Mutations in a minibinder against a lumazine-binding protein

The target is a lumazine-binding protein from the Chryseobacterium group.

Target sequence: MKIVFFLIMVLLTSNSCSAQNNIDFYYQDRTKATAIDSAAYKSYLENIPKEFLKKDDEVLLFFNNAAFIDDIITINGKSYNFENYTCGYRQIRIAKSEEKIKITSKKKESMEFNLKKGIDYIIINGGFDNKWSVTFSEYFPTMECL

Starting binder sequence: METVEEALEKLEKGVKKYKKGEDITKEEVIELARKVKKLKKEEGFSKKSKKILRRIYKIADGSSVESHLEQLAQ

A model of the two together, with the target as the first chain:
Amino acid sequence: MKIVFFLIMVLLTSNSCSAQNNIDFYYQDRTKATAIDSAAYKSYLENIPKEFLKKDDEVLLFFNNAAFIDDIITINGKSYNFENYTCGYRQIRIAKSEEKIKITSKKKESMEFNLKKGIDYIIINGGFDNKWSVTFSEYFPTMECL
Amino acid sequence: METVEEALEKLEKGVKKYKKGEDITKEEVIELARKVKKLKKEEGFSKKSKKILRRIYKIADGSSVESHLEQLAQ
């Protein structure tokens, strides 16, 4: 009984890890930030109405618009439509109290990941094929349009 | 006259240098990507060009230029 239970727990844990192997995780440390990133953060603080700014109890998700054209994304049950291509990031605030980000897509397999303490900025790229690229960032990221 | 494949190979070298912390800036990598985008618009991507771009994506995963490179897929 206990040996079989232990093997089942190991297999269930392995299967859970395999179910989430469609995500590559990355980190951007503060030393990678450029003057362009700092200017973008200053512009965000100055130009976004105060009620829409990221609060201390929130994280800011940065969805690469180029990766999700003509997709419908849900984030923790709320739908976002990417029908109109605009270069850059679509920024979405999520309360830290949610602790986990669950994303569904019309085009890709669903994924989920836990928020990371002390990291307020998260970049979501489409990655290659049916994978997600999730980057935890120590700084406000920016992207220049090509 | 530079081809889209030649521009992609320069971009690949640039992304590799950038990831290694060698003497290339993010702005220089972005400019290489702009050249690829311009040539893609003029000539399109062959099967070989798409294969090179896929290789570049994998090299760039997690870097600060990854999001720019995804713009080239459009």

All structures and binding effects here are computed, not measured, and may be mistaken.

1. What does Y57L, in helix 3, do to the starting binder? Prediction: The modelled interaction gets stronger. Binder Tyr57 rests against target Phe128, whereas the smaller leucine only grazes it. Elsewhere, binder Gln71 shifts its packing from target Met143 to Cys145. These contacts do not readily explain the gain. The variant becomes the incumbent, the best design so far and the base for the next mutation.

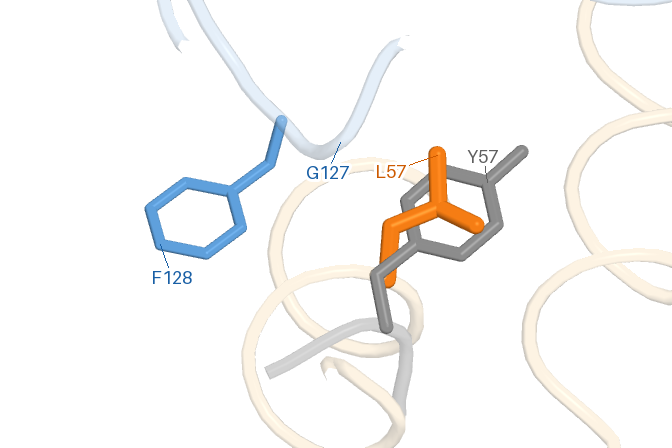
Y57L beside target Gly127 and Phe128, with the old side chain gray, the new one orange and target residues blue. In every panel, a dashed line is a polar contact in that particular model; the text counts only contacts that most of the models share.

2. How does R34L, in helix 2, compare with the incumbent? Prediction: It is computed to be highly unfavorable. In the starting complex, binder Arg34 forms a salt bridge with target Glu144, hydrogen-bonds to the backbone of Cys145 and lies against Leu146. With leucine, the binder cannot be placed reliably. A short, branched side chain may be unable to support this end of the target chain. Arg34 stays.

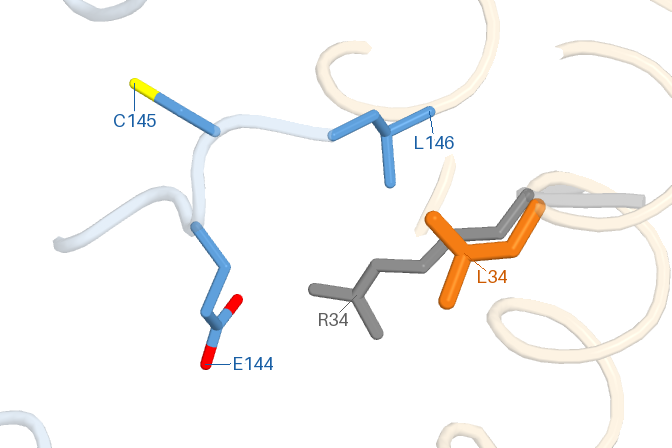
R34L with target Glu144, Cys145 and Leu146.

3. What happens with L57Y+Q71M, in helices 3 and 4? Prediction: Predicted binding is much weaker, and no dependable bound arrangement emerges. Binder Gln71 hydrogen-bonds to the backbone of target Glu144 and Leu146, using an amide that methionine lacks. Since Tyr57 merely restores the starting residue, the loss of those bonds probably accounts for the severity of the drop. Neither mutation is kept.

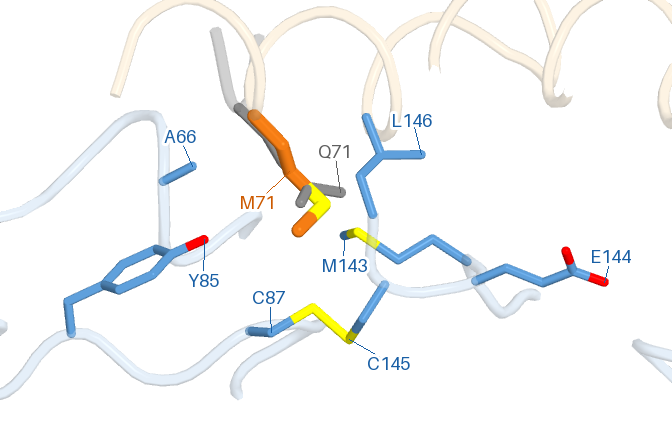
Q71M among target Ala66, Tyr85, Cys87 and Met143 to Leu146.

4. What is the effect of D61K, in the loop between helices 3 and 4? Prediction: Predicted binding is greatly improved. Binder Asp61 hydrogen-bonds to target Tyr26 and Ser133, but puts a negative charge close to target Asp24. Lysine instead forms salt bridges with target Asp24 and Asp129 while lying against Tyr26 and Gly127. Turning repulsion into attraction is the likely benefit. Other contacts also shift: binder His68 gains a hydrogen bond to target Glu144, while binder Arg34 loses its salt bridge to that residue. D61K joins Y57L in the incumbent.

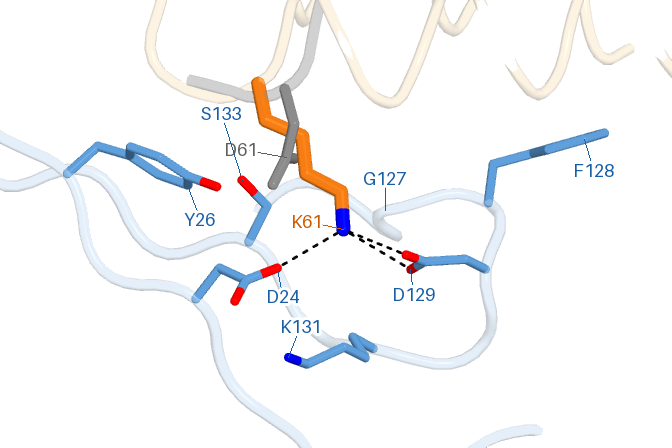
D61K near target Asp24, Tyr26, Gly127, Asp129 and Ser133.

5. How does the complex respond to L72E, in helix 4? Prediction: The mutation is predicted to destabilize the complex. Both leucine and glutamate at this binder position touch target Leu146, so the contact survives but changes character. A charged carboxylate is presumably a poorer neighbor for that nonpolar side chain. The incumbent keeps Leu72.

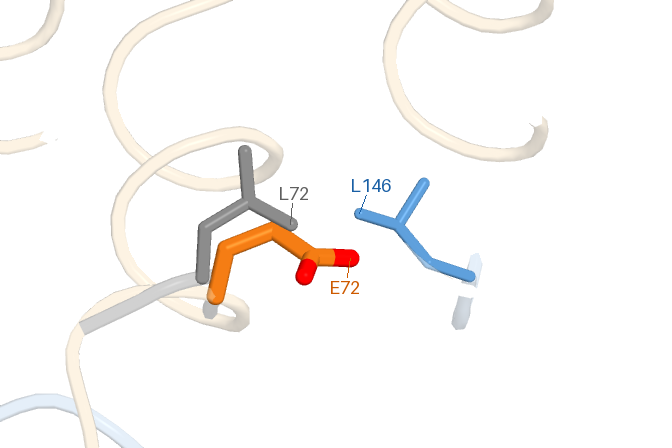
L72E next to target Leu146.

6. What if K61Y puts an aromatic ring in the binder's loop? Prediction: The modelled interaction gets much weaker. Tyrosine still meets target Tyr26, but cannot reproduce lysine's salt bridges with target Asp24 and Asp129. New bridges, from binder Arg34 to target Glu144 and from binder Arg54 to target Asp129, apparently fail to compensate. Lys61 is retained.

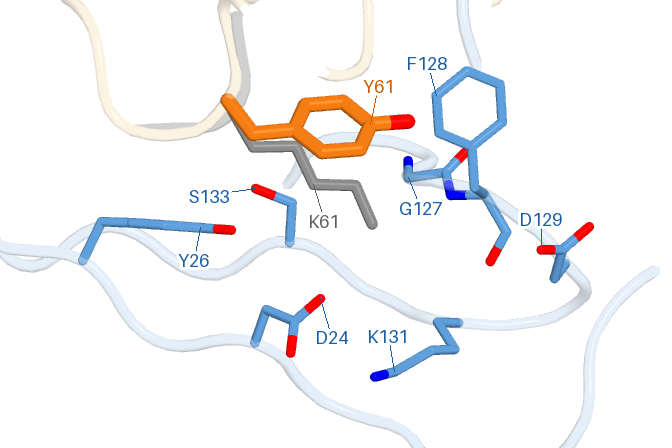
K61Y with target Asp24, Tyr26, Phe128 and Asp129.

7. What about an aliphatic side chain at the same site, K61I? Prediction: Predicted binding is reduced. Isoleucine nestles against target Tyr26 and Phe128, and binder Lys58 also reaches that phenylalanine, but the salt bridges of binder Lys61 are gone. Nonpolar contact seems an inadequate substitute for positive charge here, although the contacts leave unclear why isoleucine costs less than tyrosine. The incumbent stands.

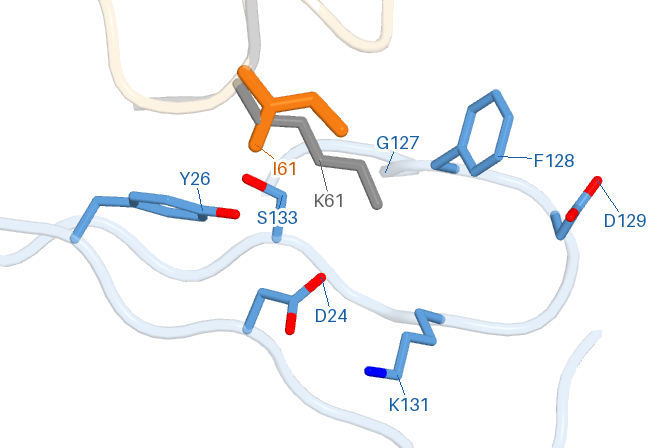
K61I near target Asp24, Tyr26, Phe128 and Asp129.

8. What does the charge reversal E70K do in helix 4? Prediction: It is predicted to destabilize the complex severely. Binder Glu70 sits against target Asn125 and hydrogen-bonds to the backbone of Gly126 and Gly127. A carboxylate can accept bonds from backbone NH groups and a charged lysine cannot, which may be why the variant has no trustworthy placement on the target. Glu70 stays.

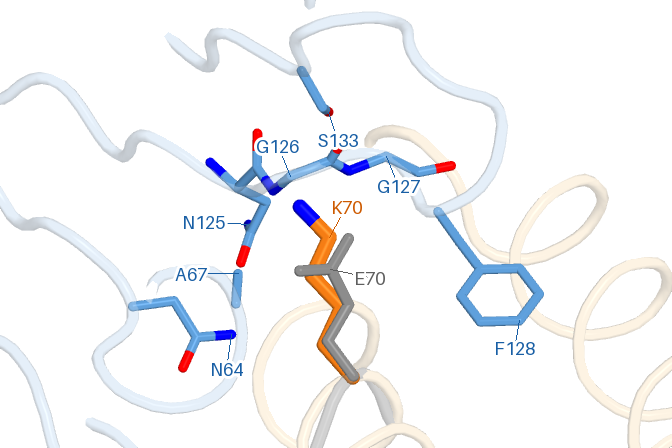
E70K, overlaid on the earlier design's pose, with target Asn64 and Asn125 to Phe128.

9. What does the charge reversal E27K do in helix 2? Prediction: Predicted binding is essentially unchanged. Binder Glu27 only brushes target Ile36, and lysine finds no lasting partner, as might be expected at the edge of an interface. Contacts shuffle elsewhere, with binder Arg34 regaining its salt bridge to target Glu144 and binder His68 losing a hydrogen bond to it. E27K is not carried forward.

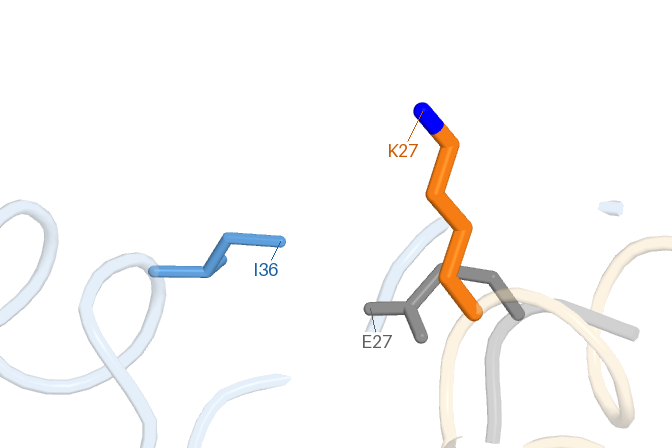
E27K beside target Ile36.

10. How does E70F, an aromatic replacement in helix 4, fare? Prediction: Predicted binding is far weaker. Phenylalanine contacts target Ala66, Ala67, Asn125 and Gly126, but gives up glutamate's hydrogen bonds to the target backbone. Binder Lys61 also loses its salt bridge with target Asp129. Together with E70K, this suggests that the site calls for a hydrogen-bond acceptor and that filling the space is not enough. The incumbent retains Glu70.

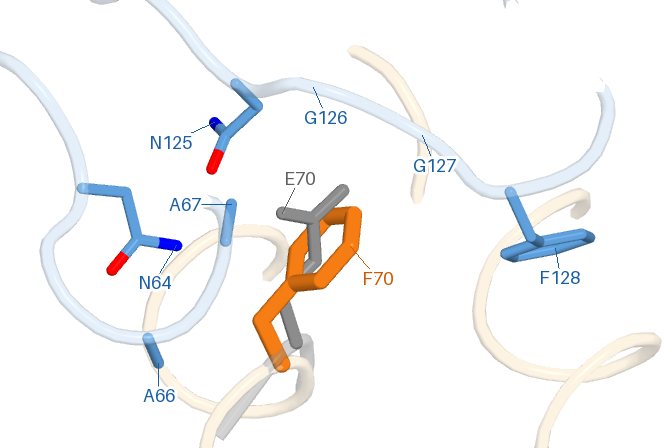
E70F among target Ala66, Ala67, Asn125, Gly126 and Gly127.

11. What comes of K26R+H68S, in helices 2 and 4? Prediction: The pair is computed to be favorable. Binder Lys26 hardly reaches target Glu144, whereas arginine forms salt bridges with target Asp37 and Glu144 and hydrogen-bonds to the backbone of Thr142. Binder Ser68 gives up histidine's packing against target Met143 and Glu144, yet its small hydroxyl still bonds to both the backbone and side chain of that glutamate. Because the mutations arrive together, neither can be given the credit alone. Both enter the incumbent.

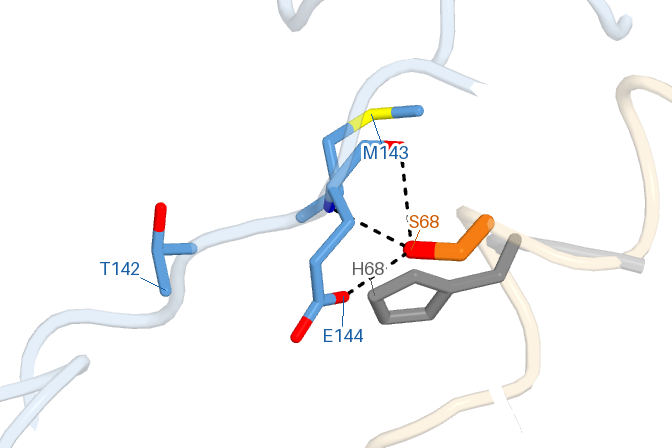
H68S with target Thr142, Met143 and Glu144.

12. What follows from R26H, in helix 2? Prediction: The modelled interaction stays about as strong. Histidine leans on target Glu144 without arginine's salt bridges or backbone hydrogen bond. Binder Arg34 picks up a salt bridge to that glutamate, while binder Ser68 loses its bond to the glutamate's side chain. The bridges made by binder Arg26 thus appear dispensable, perhaps because Arg34 can compensate. With no clear gain, the incumbent keeps Arg26.

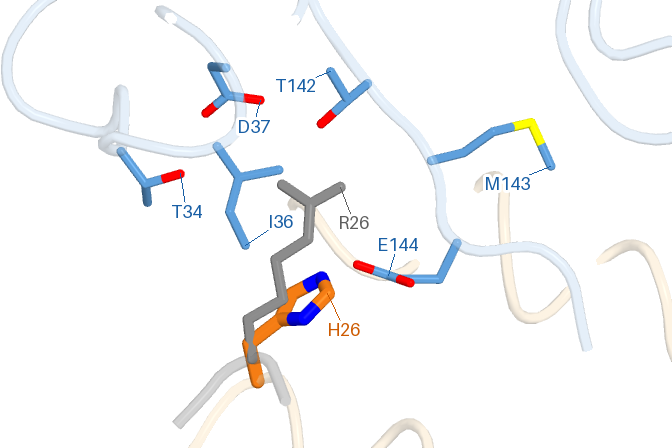
R26H near target Asp37, Thr142 and Glu144.

13. How does R34F, also in helix 2, affect the complex? Prediction: Predicted binding is about the same. Phenylalanine loses arginine's hydrogen bond to the backbone of target Cys145, but lies against both Cys145 and Leu146. Its broad ring may cover this surface in a way that leucine cannot. However, R34L belongs to an earlier background, so the comparison is imperfect. The binder keeps Arg34.

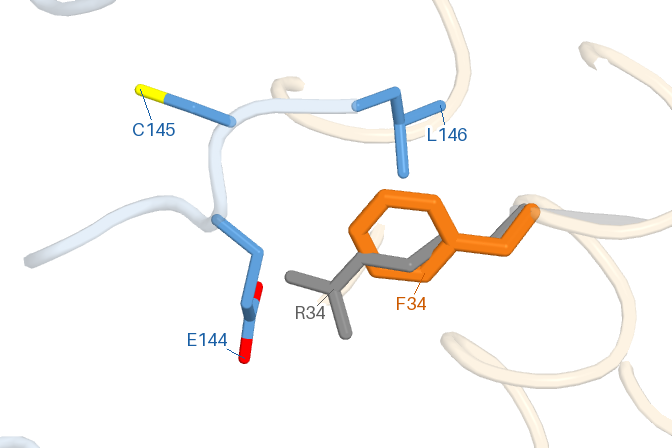
R34F alongside target Glu144, Cys145 and Leu146.

14. What is the result of L57F+Q71D, in helices 3 and 4? Prediction: The combination is computed to be unfavorable. Binder Phe57 contacts target Phe128, as leucine does. Binder Asp71 finds a hydrogen bond to target Tyr85, but loses glutamine's packing and its bonds to the backbone of target Glu144 and Leu146. Aspartate is shorter and has no amide to donate hydrogen bonds, a plausible cause, though the two mutations are not separated. Neither is adopted.

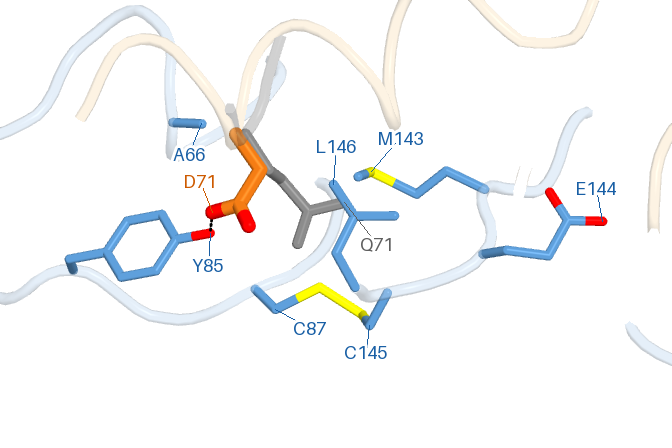
Q71D with target Ala66, Tyr85, Met143, Glu144 and Leu146.

15. Where does L57Y+E66V, in the same two helices, stand against the incumbent? Prediction: Predicted binding is sharply reduced. Binder Tyr57 touches target Gly127 and Phe128 and hydrogen-bonds to the glycine's backbone. Binder Val66, short and nonpolar, loses glutamate's hydrogen bond to target Ser133 and scarcely reaches Asn125. The backbone bond from binder Gly62 to target Gln28 also disappears. Tyrosine already trails leucine in the first variant, so both mutations may contribute. The incumbent is unaltered.

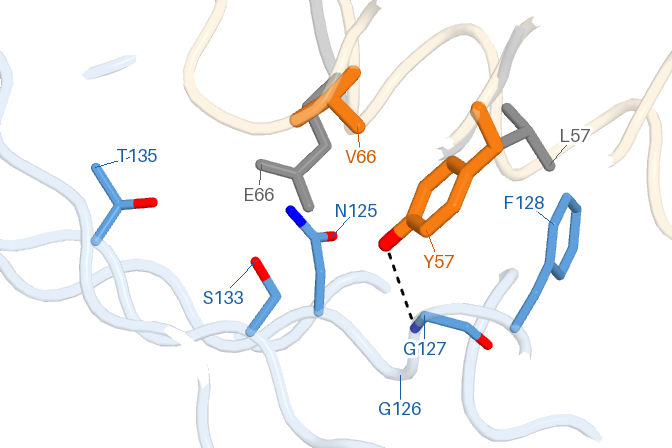
L57Y+E66V with target Asn125, Gly127, Phe128 and Ser133.

16. What does adding a methyl group through G62A do in the binder's loop? Prediction: The modelled interaction becomes far weaker. Alanine touches target Tyr26, but glycine's backbone hydrogen bond to target Gln28 is lost, as is the salt bridge from neighboring binder Lys61 to target Asp24. Glycine probably allows a loop shape or a close approach that supports both interactions. Gly62 remains.

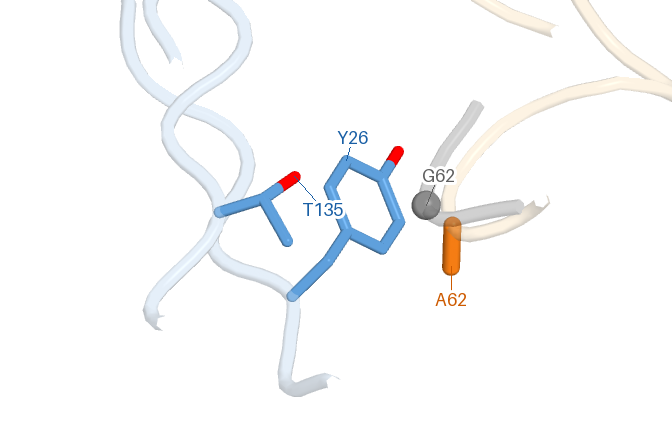
G62A beside target Tyr26 and Thr135.

17. What happens with R26N+S68K, in helices 2 and 4? Prediction: The pair is predicted to destabilize the complex. Binder Asn26 loses arginine's salt bridges and makes only glancing contact with target Glu144. Binder Lys68 forms a salt bridge with that glutamate and rests on target Met143, but lacks serine's bond to the target backbone. Binder Ser67 and Gln71 both lose their packing on target Met143, possibly through crowding by the longer lysine. The cost cannot be assigned to either mutation, and neither is kept.

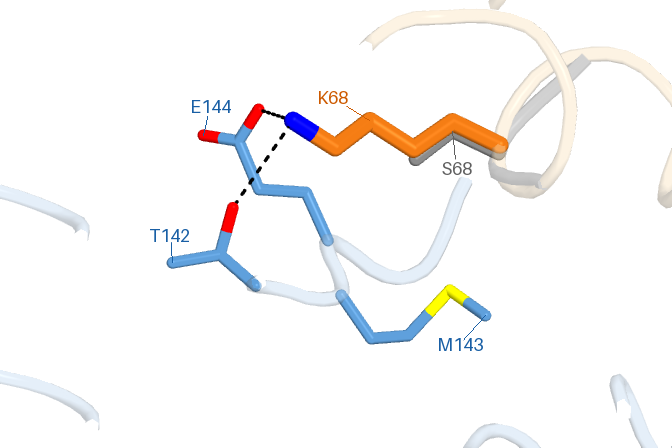
S68K near target Thr142, Met143 and Glu144.

The best design overall is variant 11, which carries K26R+Y57L+D61K+H68S. Its predicted binding is much stronger than that of the starting binder, and its interface is modelled with confidence.

Final binder sequence: METVEEALEKLEKGVKKYKKGEDITREEVIELARKVKKLKKEEGFSKKSKKILRRILKIAKGSSVESSLEQLAQ

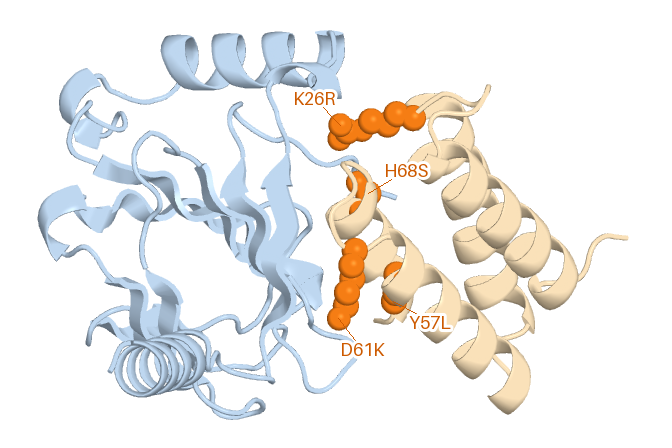
The whole final complex, with the target pale blue, the binder pale orange and side chains that differ from the start as orange spheres.

What does this target want from a binder? The predictions favor a positive side chain at binder position 61, where lysine reaches target Asp24 and Asp129, followed by glycine at 62. In helix 4 they favor polar groups matched to the target's backbone: binder Glu70 for target Gly126 and Gly127, and binder Gln71 for target Glu144 and Leu146. Binder Glu66 and Ser68 add hydrogen bonds, although the evidence for each comes only from paired mutations. Binder Ser67 bonds to target Asn64, Tyr89 and Asn125, but is never varied.

Around these polar contacts, the predictions favor leucine at binder position 72, against target Leu146, and leucine over tyrosine at 57, beside target Phe128. Helix 2 allows more freedom, accepting arginine or histidine at 26, either charge at 27, and arginine or phenylalanine at 34. The computed results argue against an acidic or uncharged replacement at 61, alanine at 62, leucine at 34, glutamate at 72, and mutations at 70 or 71 that sacrifice hydrogen bonds to the target's backbone.